# Shaping a minibinder for a TUG ubiquitin-like domain

An exposed strand poses two chemical problems at once: its backbone needs hydrogen-bond partners, and its greasy side chains need shelter from water. This site, on a TUG ubiquitin-like domain-containing protein from Onchocercidae, combines such a strand with a patch of leucines and charged residues. All structures and binding outcomes here are computed predictions, not measurements.

The target sequence: MNSVTVICPNSRRCVVKVTPSTQLRKILEEACLKQGFDISTHHLKHQNHTLDLALPFRLTGLPNNATVEMVQSTNVVGGVPVQIHIALQVCL

The starting 87-residue minibinder: QRFILSIEKVTVTVAPEEAFLIEQINSKADSLQTAVNEGDKDETRENLDQILELIEFLLKKTDNEELKRILREMIKLFEEFKKIFLS

Structure prediction before any mutation:
């Protein structure tokens, strides 16, 4: 059984059961319903990364029993610089 | 002879949720190298398929033309690798 723990703004923890195909939006919805938060004003973060709510759990790379944070959404977010670095070497 | 697939180290400005996915792609690429070095073809295919799935997810969602160009080049290179190494 796979699950994700959501840390809510009130510091309470909500454990949500997931399958590999569960979208993160569903996780947020369940935590919001259980703890009394408005889904339209909240989003999910993991280790200071904003998570895409359309992403299925299997593509997040999160381990079983991972912890994510429910945080209140802000209106303005600028772009984030990221590095793409891929090098693959194969001996034939 | 060595087959080398590389994308130059490139810094691109993206939306916050795109940053997470790019970091996952980078991480999976490292896992792919390890699987290739160990000769584990099943793990190699699994990592490669996950990388391509992440790239396709981003490509469908992003409005960033610079990121789209990079993602398309990555698809081309990884599909070439797949044909050469896993066929």
């Amino acid at each position: 059984m796979n699950s994700v723990t959501v840390i809510c703004p009130n510091s309470r923890r909500c454990v949500v059961k997931v399958t590999p195909s569960t979208q993160l939006r569903k996780i947020l919805e369940e935590a919001c319903l259980k703890q009394g938060f408005d889904i339209s004003t909240h989003h999910l973060k993991h280790q200071n990364h904003t998570l895409d709510l359309a992403l299925p759990f299997r593509l997040t790379g999160l381990p079983n029993n991972a912890t994510v944070e429910m945080v209140q959404s802000t209106n303005v977010v600028g772009g984030v610089p990221v590095q793409i670095h891929i090098a693959l070497q194969v001996c034939l | 002879q060595r087959f080398i697939l590389s994308i130059e180290k490139v810094t691109v400005t993206v939306a916050p949720e795109e940053a997470f996915l790019i970091e996952q792609i980078n991480s999976k690429a490292d896992s792919l190298q390890t699987a290739v070095n160990e000769g584990d073809k099943d793990e190699t295919r699994e990592n490669l398929d996950q990388i391509l799935e992440l790239i396709e997810f981003l490509l469908k969602k992003t409005d960033n033309e610079e990121l789209k160009r990079i993602l398309r080049e990555m698809i081309k290179l990884f599909e070439e690798f797949k044909k050469i190494f896993l066929s």

Two binder strands pair with the target strand, which runs from Val80 to Leu92, and the binder's first and third helices cover its side chains. The first and second helices meet the target patch, a loop and short helix spanning His49 to Thr60. Mutations are always in the binder, and each variant is made from and compared with the baseline, the best design so far.

## The target's Asp52 loop and the ends of its strand

Problem: Does L32V with F57N favour or disfavour predicted binding?

Solution: It disfavours it, and the baseline stays. In the starting binder, Leu32 on the first helix touches target Leu88, and Phe57 on the second covers target Asp52, Ala54 and Leu55. The variant cannot be placed reliably on the target, so lost nonpolar cover is only a plausible explanation.

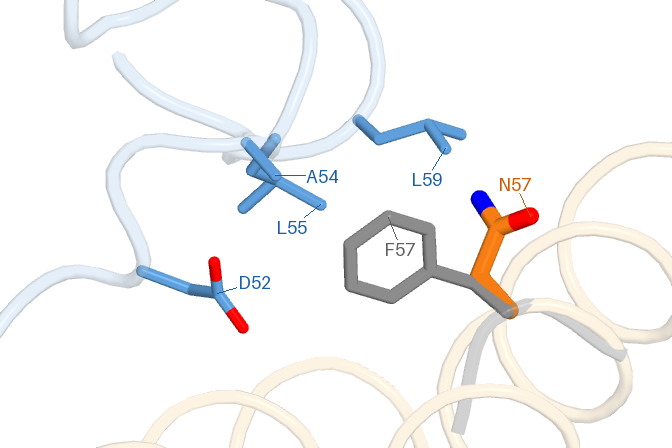
F57N laid onto the earlier design's pose, with the old side chain gray, the new one orange, and target Asp52, Ala54, Leu55 and Leu59 blue. These views use one predicted model apiece and draw its polar contacts as dashes; the discussion ignores those that don't recur across predictions.

Problem: Is the variant with V36S and F57L predicted to improve on the baseline?

Solution: No, it is a step backward and is dropped. Binder Val36, on the first helix, rests against target Val90 in the baseline, but the variant's pose is uncertain. Leucine keeps position 57 greasy yet may not replace a broad ring, although either mutation could be responsible.

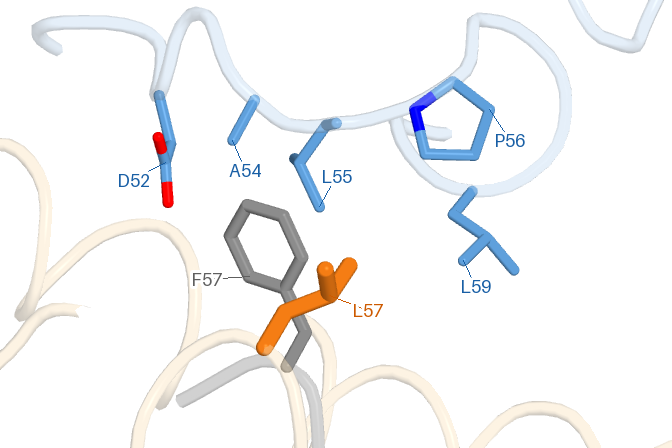
F57L beside target Asp52, Ala54, Leu55, Pro56 and Leu59.

Problem: Is A19V with F85V predicted to be affinity-enhancing, affinity-reducing or affinity-neutral?

Solution: Affinity-enhancing in the model, and both mutations are kept. On the binder's first helix, Ala19 only grazes target Val80 and Val82, whereas Val19 settles against Val80, perhaps filling a small gap. On the third helix, Val85 still reaches target Val90, as phenylalanine does. Nearby contacts also rearrange, and neither mutation can be credited alone.

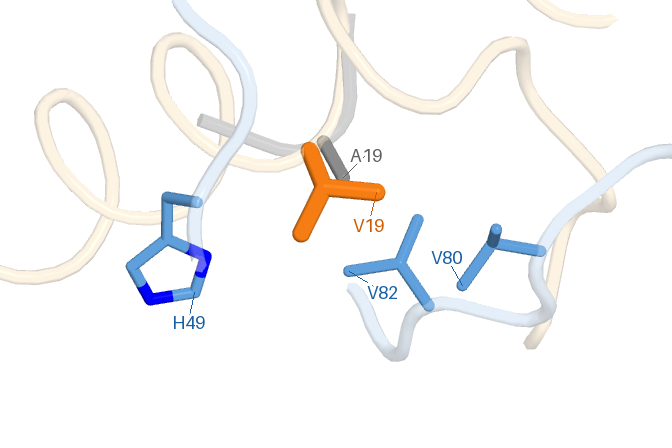
A19V beside target His49, Val80 and Val82.

Problem: Do E8Q, E53D and K61R make the modelled association less stable?

Solution: No, it is predicted to become more stable, and all three join the baseline. Binder Lys61, by now only brushing target Asp52 and Ala54, gives way to an arginine that lies against both and forms a salt bridge with Asp52, a possible source of the gain. Binder Asp53 keeps the salt bridge to target Arg58 but loses contact with Leu59. Binder loop position 8 remains marginal.

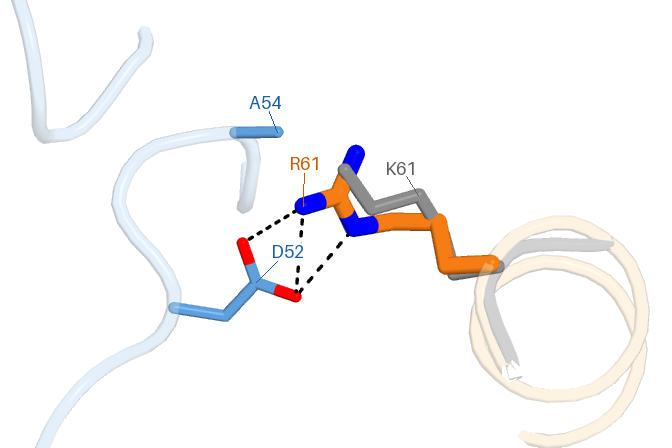
K61R beside target Asp52 and Ala54.

Problem: Do E17D, V19A and L77K favour or disfavour computed binding?

Solution: They strongly disfavour it, and none is kept. In the baseline, binder Glu17 meets target Thr50 and Asp52, Val19 meets target Val80, and Leu77 on the third helix meets target Ile86. No dependable pose emerges for the variant. Shortening two side chains while putting a charge beside an isoleucine could disturb all three spots.

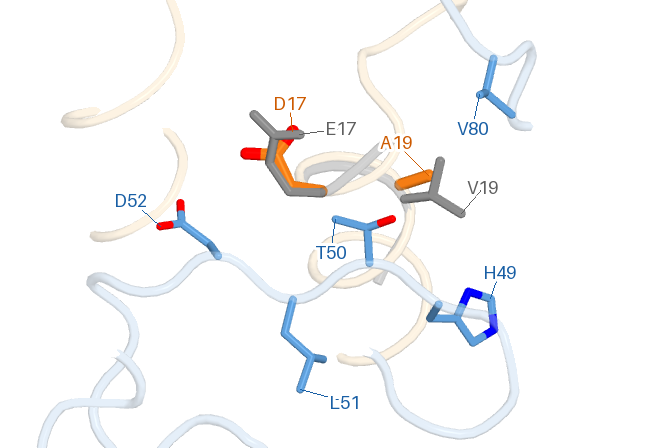
E17D and V19A laid onto the earlier design's pose, near target His49, Thr50, Leu51, Asp52 and Val80.

## The paired strands and the target's short helix

Problem: Is the variant with L5I, V19S and L54W expected to be an improvement?

Solution: No, it is roughly equal, so the baseline stands. Binder Ile5 preserves the backbone hydrogen bond to target Leu88. Ser19 trades contact with target Val80 for a hydrogen bond to His49, and Trp54 stays against target Leu59 while adding a bond to its backbone. Losses elsewhere may offset these new polar contacts.

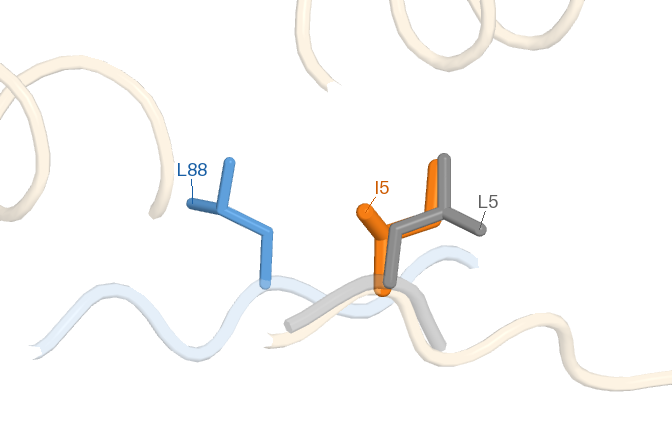
L5I beside target Leu88.

Problem: How does the prediction categorise V14F with V36L: affinity-enhancing, affinity-reducing or affinity-neutral?

Solution: It is predicted to be sharply affinity-reducing and is discarded. On the binder's second strand, Phe14 still touches target Val82 but lacks valine's backbone hydrogen bond to target Val80. Binder Leu36 leaves target Val90 and merely skims Gln89. The extra bulk may unsettle the fit at both ends of the strand.

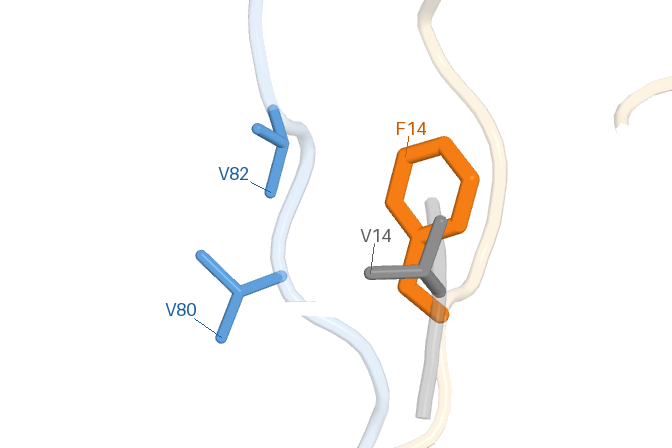
V14F beside target Val80 and Val82.

Problem: Do D53Y and L54M make the computed association less stable?

Solution: Yes, predicted stability falls, and the baseline stays. On the binder's second helix, Tyr53 leans on target Arg58 and Leu59 but cannot make aspartate's salt bridge. Met54 scarcely reaches target Leu59, which leucine contacts well. The result suggests that an aromatic surface does not compensate for the lost charge pairing and looser fit.

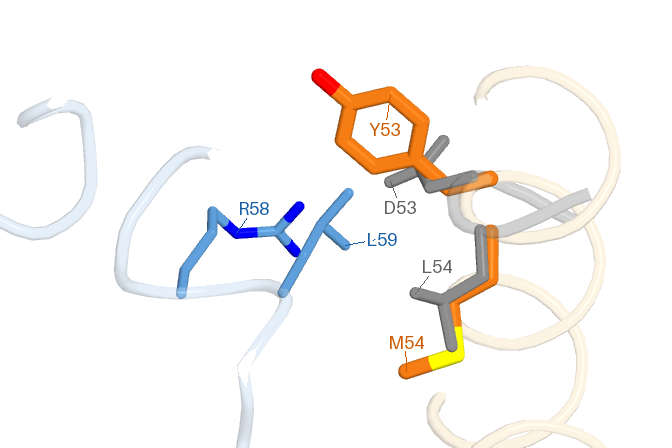
D53Y and L54M beside target Arg58 and Leu59.

Problem: Does L5F with F20D favour or disfavour modelled binding?

Solution: It disfavours it greatly and is set aside. Binder Phe20, on the first helix, nestles among target His49, Leu51, Leu55 and Thr60, while Leu5 pairs with the backbone of target Leu88. The variant has no trustworthy pose. Burying aspartate among leucines is probably costly, though the new ring at position 5 may contribute.

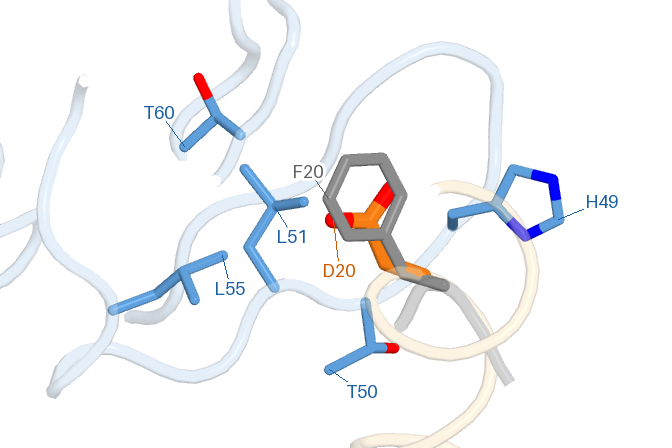
F20D laid onto the earlier design's pose, among target His49, Thr50, Leu51, Leu55 and Thr60.

Problem: Is the variant with L21I and V36S predicted to outdo the baseline?

Solution: Yes, it is an improvement and becomes the baseline. On the first helix, Ile21 keeps leucine's contact with target Leu55, while Ser36 gives up target Val90 and finds no regular partner. These contacts do not explain the gain. Since serine is tolerated here, F57L looks the likelier cause of the earlier setback with V36S.

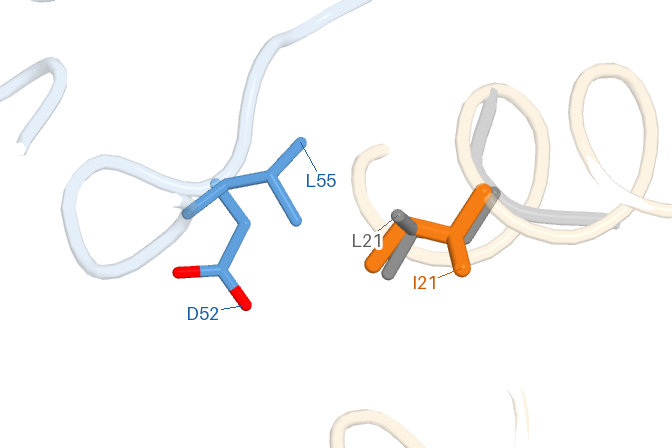
L21I beside target Asp52 and Leu55.

Problem: Are I4L and V14H together expected to enhance affinity, reduce it or leave it unchanged?

Solution: They greatly reduce predicted affinity, and neither is kept. Binder position 4 shifts from target Ala87 to Gln89. His14 loses both the backbone bond to target Val80 and the contact with Val82, hovering by Gly78 and Gly79 instead. Taken with V14F, this suggests that position 14 accommodates rings poorly.

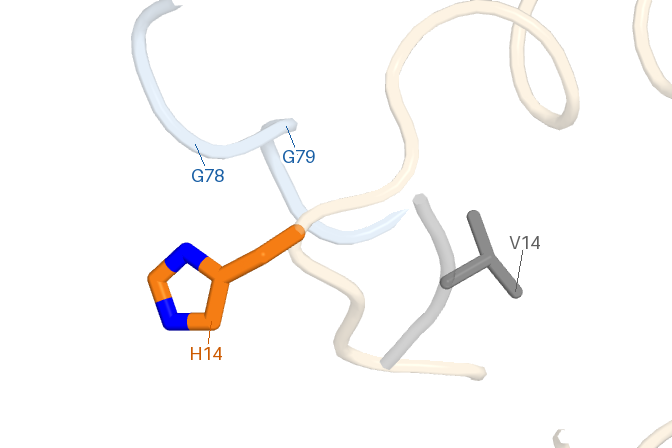
V14H near target Gly78 and Gly79, with the old binder laid onto the new pose.

Problem: Do Q50M and I84M destabilise the predicted association?

Solution: No, the modelled association becomes more stable, and both are carried forward. Binder Gln50 hardly reaches target Leu59, whereas Met50 lies against Arg58 and Leu59. On the binder's third helix, Met84 turns a glancing contact with target Val90 into a full one. Methionine's flexible, nonpolar chain plausibly extends the cover at both places.

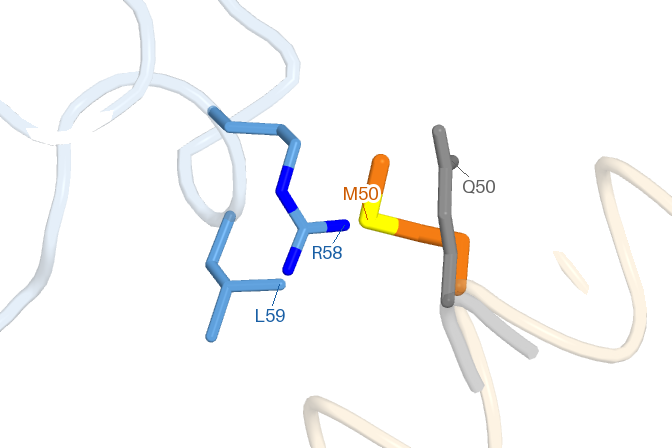
Q50M beside target Arg58 and Leu59.

## Along the target strand and the neighbouring patch

Problem: Do A29T and N64R favour or disfavour predicted binding?

Solution: Neither, it seems, and the baseline is unchanged. On the binder's first helix, Thr29 meets target Leu88 more fully than alanine does. In a binder loop, Arg64 just brushes target Gly79, where asparagine has no lasting contact. Binder Ile22 meanwhile loses target Val82 and Ile84, which may cancel any benefit.

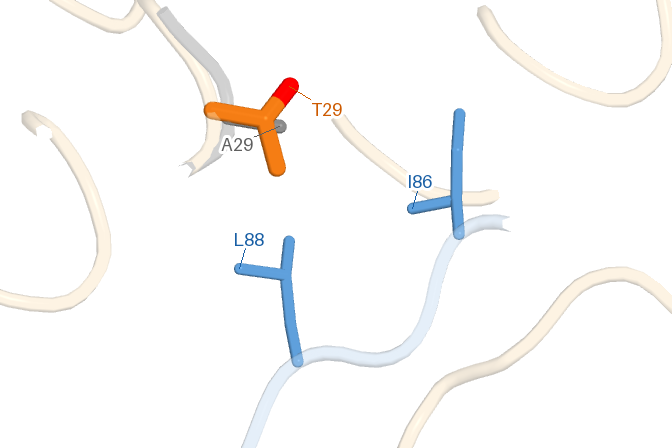
A29T beside target Ile86 and Leu88.

Problem: Is the variant with F20S and A29V a predicted improvement?

Solution: No, it is a large step backward and is dropped. Serine removes the binder ring that spans target His49, Leu51, Leu55 and Thr60, and valine adds bulk near target Leu88. The variant's placement is too uncertain to interpret. With both charged and neutral replacements accompanying large losses, the big hydrophobic side chain at position 20 probably matters.

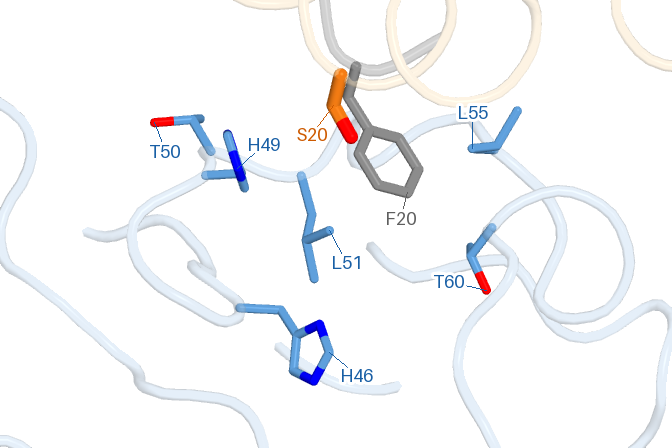
F20S among target His46, His49, Thr50, Leu51, Leu55 and Thr60.

Problem: Is V10I with A29T computed to be affinity-enhancing, affinity-reducing or affinity-neutral?

Solution: Affinity-neutral by prediction, so neither is adopted. On the binder's second strand, Ile10 retains the backbone bond to target Ile84, and Thr29 again gains target Leu88. Binder Ile22 and Met74 both lose touch with target Ile84, so contact appears to be redistributed without net benefit.

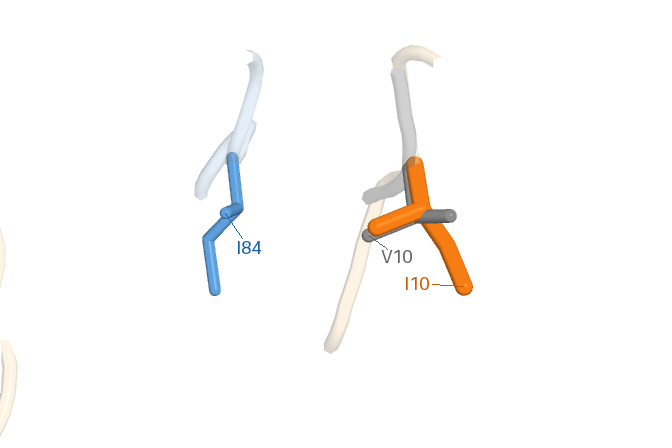
V10I beside target Ile84.

Problem: Do S6K and V10I make the modelled complex less stable?

Solution: No, predicted stability is about the same, and the baseline holds. Binder Lys6 touches target Ala87 as serine does, and Ile10 again pairs with target Ile84. Strand pairing uses backbone atoms, which may explain why a conservative side-chain swap matters little here.

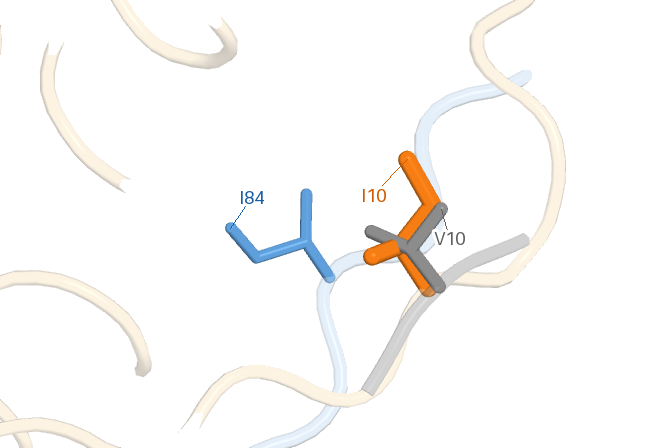
V10I next to target Ile84.

Problem: Do R2H, F3H and K9P favour or disfavour expected binding?

Solution: Apparently neither, and none is retained. Binder His2 exchanges a hydrogen bond to target Gln89 for contact with Cys91. His3 loses target Leu92 but keeps the backbone bond to Val90, and Pro9, in the loop between the binder's strands, keeps target His85 while losing Gln83. These side-chain contacts seem dispensable while the pairing survives.

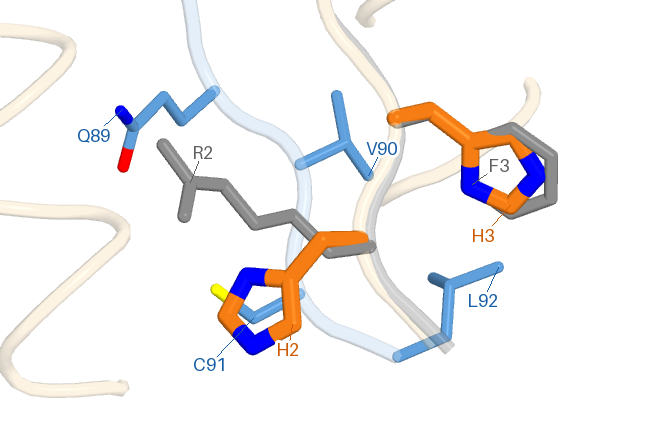
F3H and R2H beside target Gln89, Val90, Cys91 and Leu92.

Problem: Is the variant with R2S, M50E and F81I predicted to improve on the baseline?

Solution: No, it is a step backward and is not kept. Binder Ser2 swaps the hydrogen bond to target Gln89 for a backbone bond with Leu92. Glu50 loses target Arg58 and Leu59, despite a charge that could complement the arginine. On the third helix, Ile81 meets target Ala87 and Gln89 instead of Leu88 and Val90. Reduced hydrophobic cover is a likely cause.

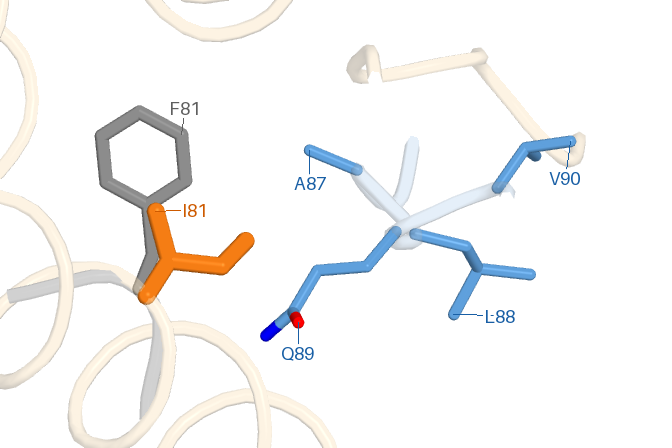
F81I beside target Ala87, Leu88, Gln89 and Val90.

Problem: In the prediction, is T13S with M50S affinity-enhancing, affinity-reducing or affinity-neutral?

Solution: It is computed to be strongly affinity-reducing, so the baseline stays. Binder Thr13 rests on target Gly79, whereas serine only skims Gly79 to Pro81. Ser50 loses target Arg58 and Leu59. The binder's first strand also slips by one residue, with Arg2 and Ile4 replacing Gln1 and Phe3 opposite target Leu92 and Val90. Both the lost contacts and the slip may contribute.

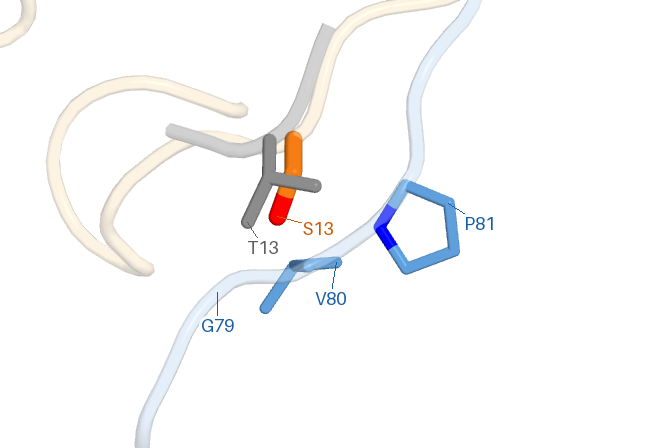
T13S beside target Gly79, Val80 and Pro81.

## The whole interface

The best design is the baseline reached with Q50M and I84M. It also carries E8Q, A19V, L21I, V36S, E53D, K61R and F85V. It is predicted to bind far better than the starting design, and its interface is modelled with confidence.

Its sequence: QRFILSIQKVTVTVAPEEVFIIEQINSKADSLQTASNEGDKDETRENLDMILDLIEFLLKRTDNEELKRILREMIKLFEEFKKMVLS

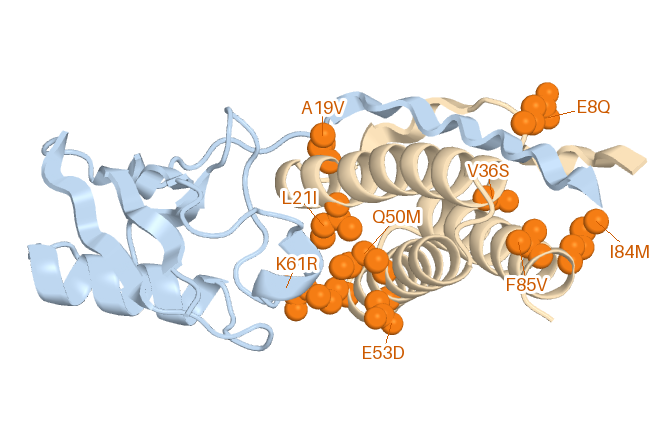
The whole final complex, with the target pale blue, the binder pale orange and the side chains that differ from the start as orange spheres.

Because mutations always come in groups, the preferences of single positions are inferences. The predictions favour continuous backbone pairing between binder positions 1, 3, 5, 7, 10, 12 and 14 and the target strand, with compact, branched residues at Thr13 and Val14. They also favour nonpolar cover over that strand, supplied by binder Val19, Ile22, Ile70, Met74, Leu77, Phe78, Phe81, Met84 and Val85.

At the patch, they favour aromatic rings at binder positions 20 and 57, methionine at 50, an acid at 53 facing target Arg58, and arginine at 61 facing target Asp52. Binder positions 2, 3, 6, 9, 10 and 29 appear to allow some variety. The predictions argue against rings at 14, small polar residues at 20 or 57, serine or glutamate at 50, a charge at 77, and changes that shift the strands out of register.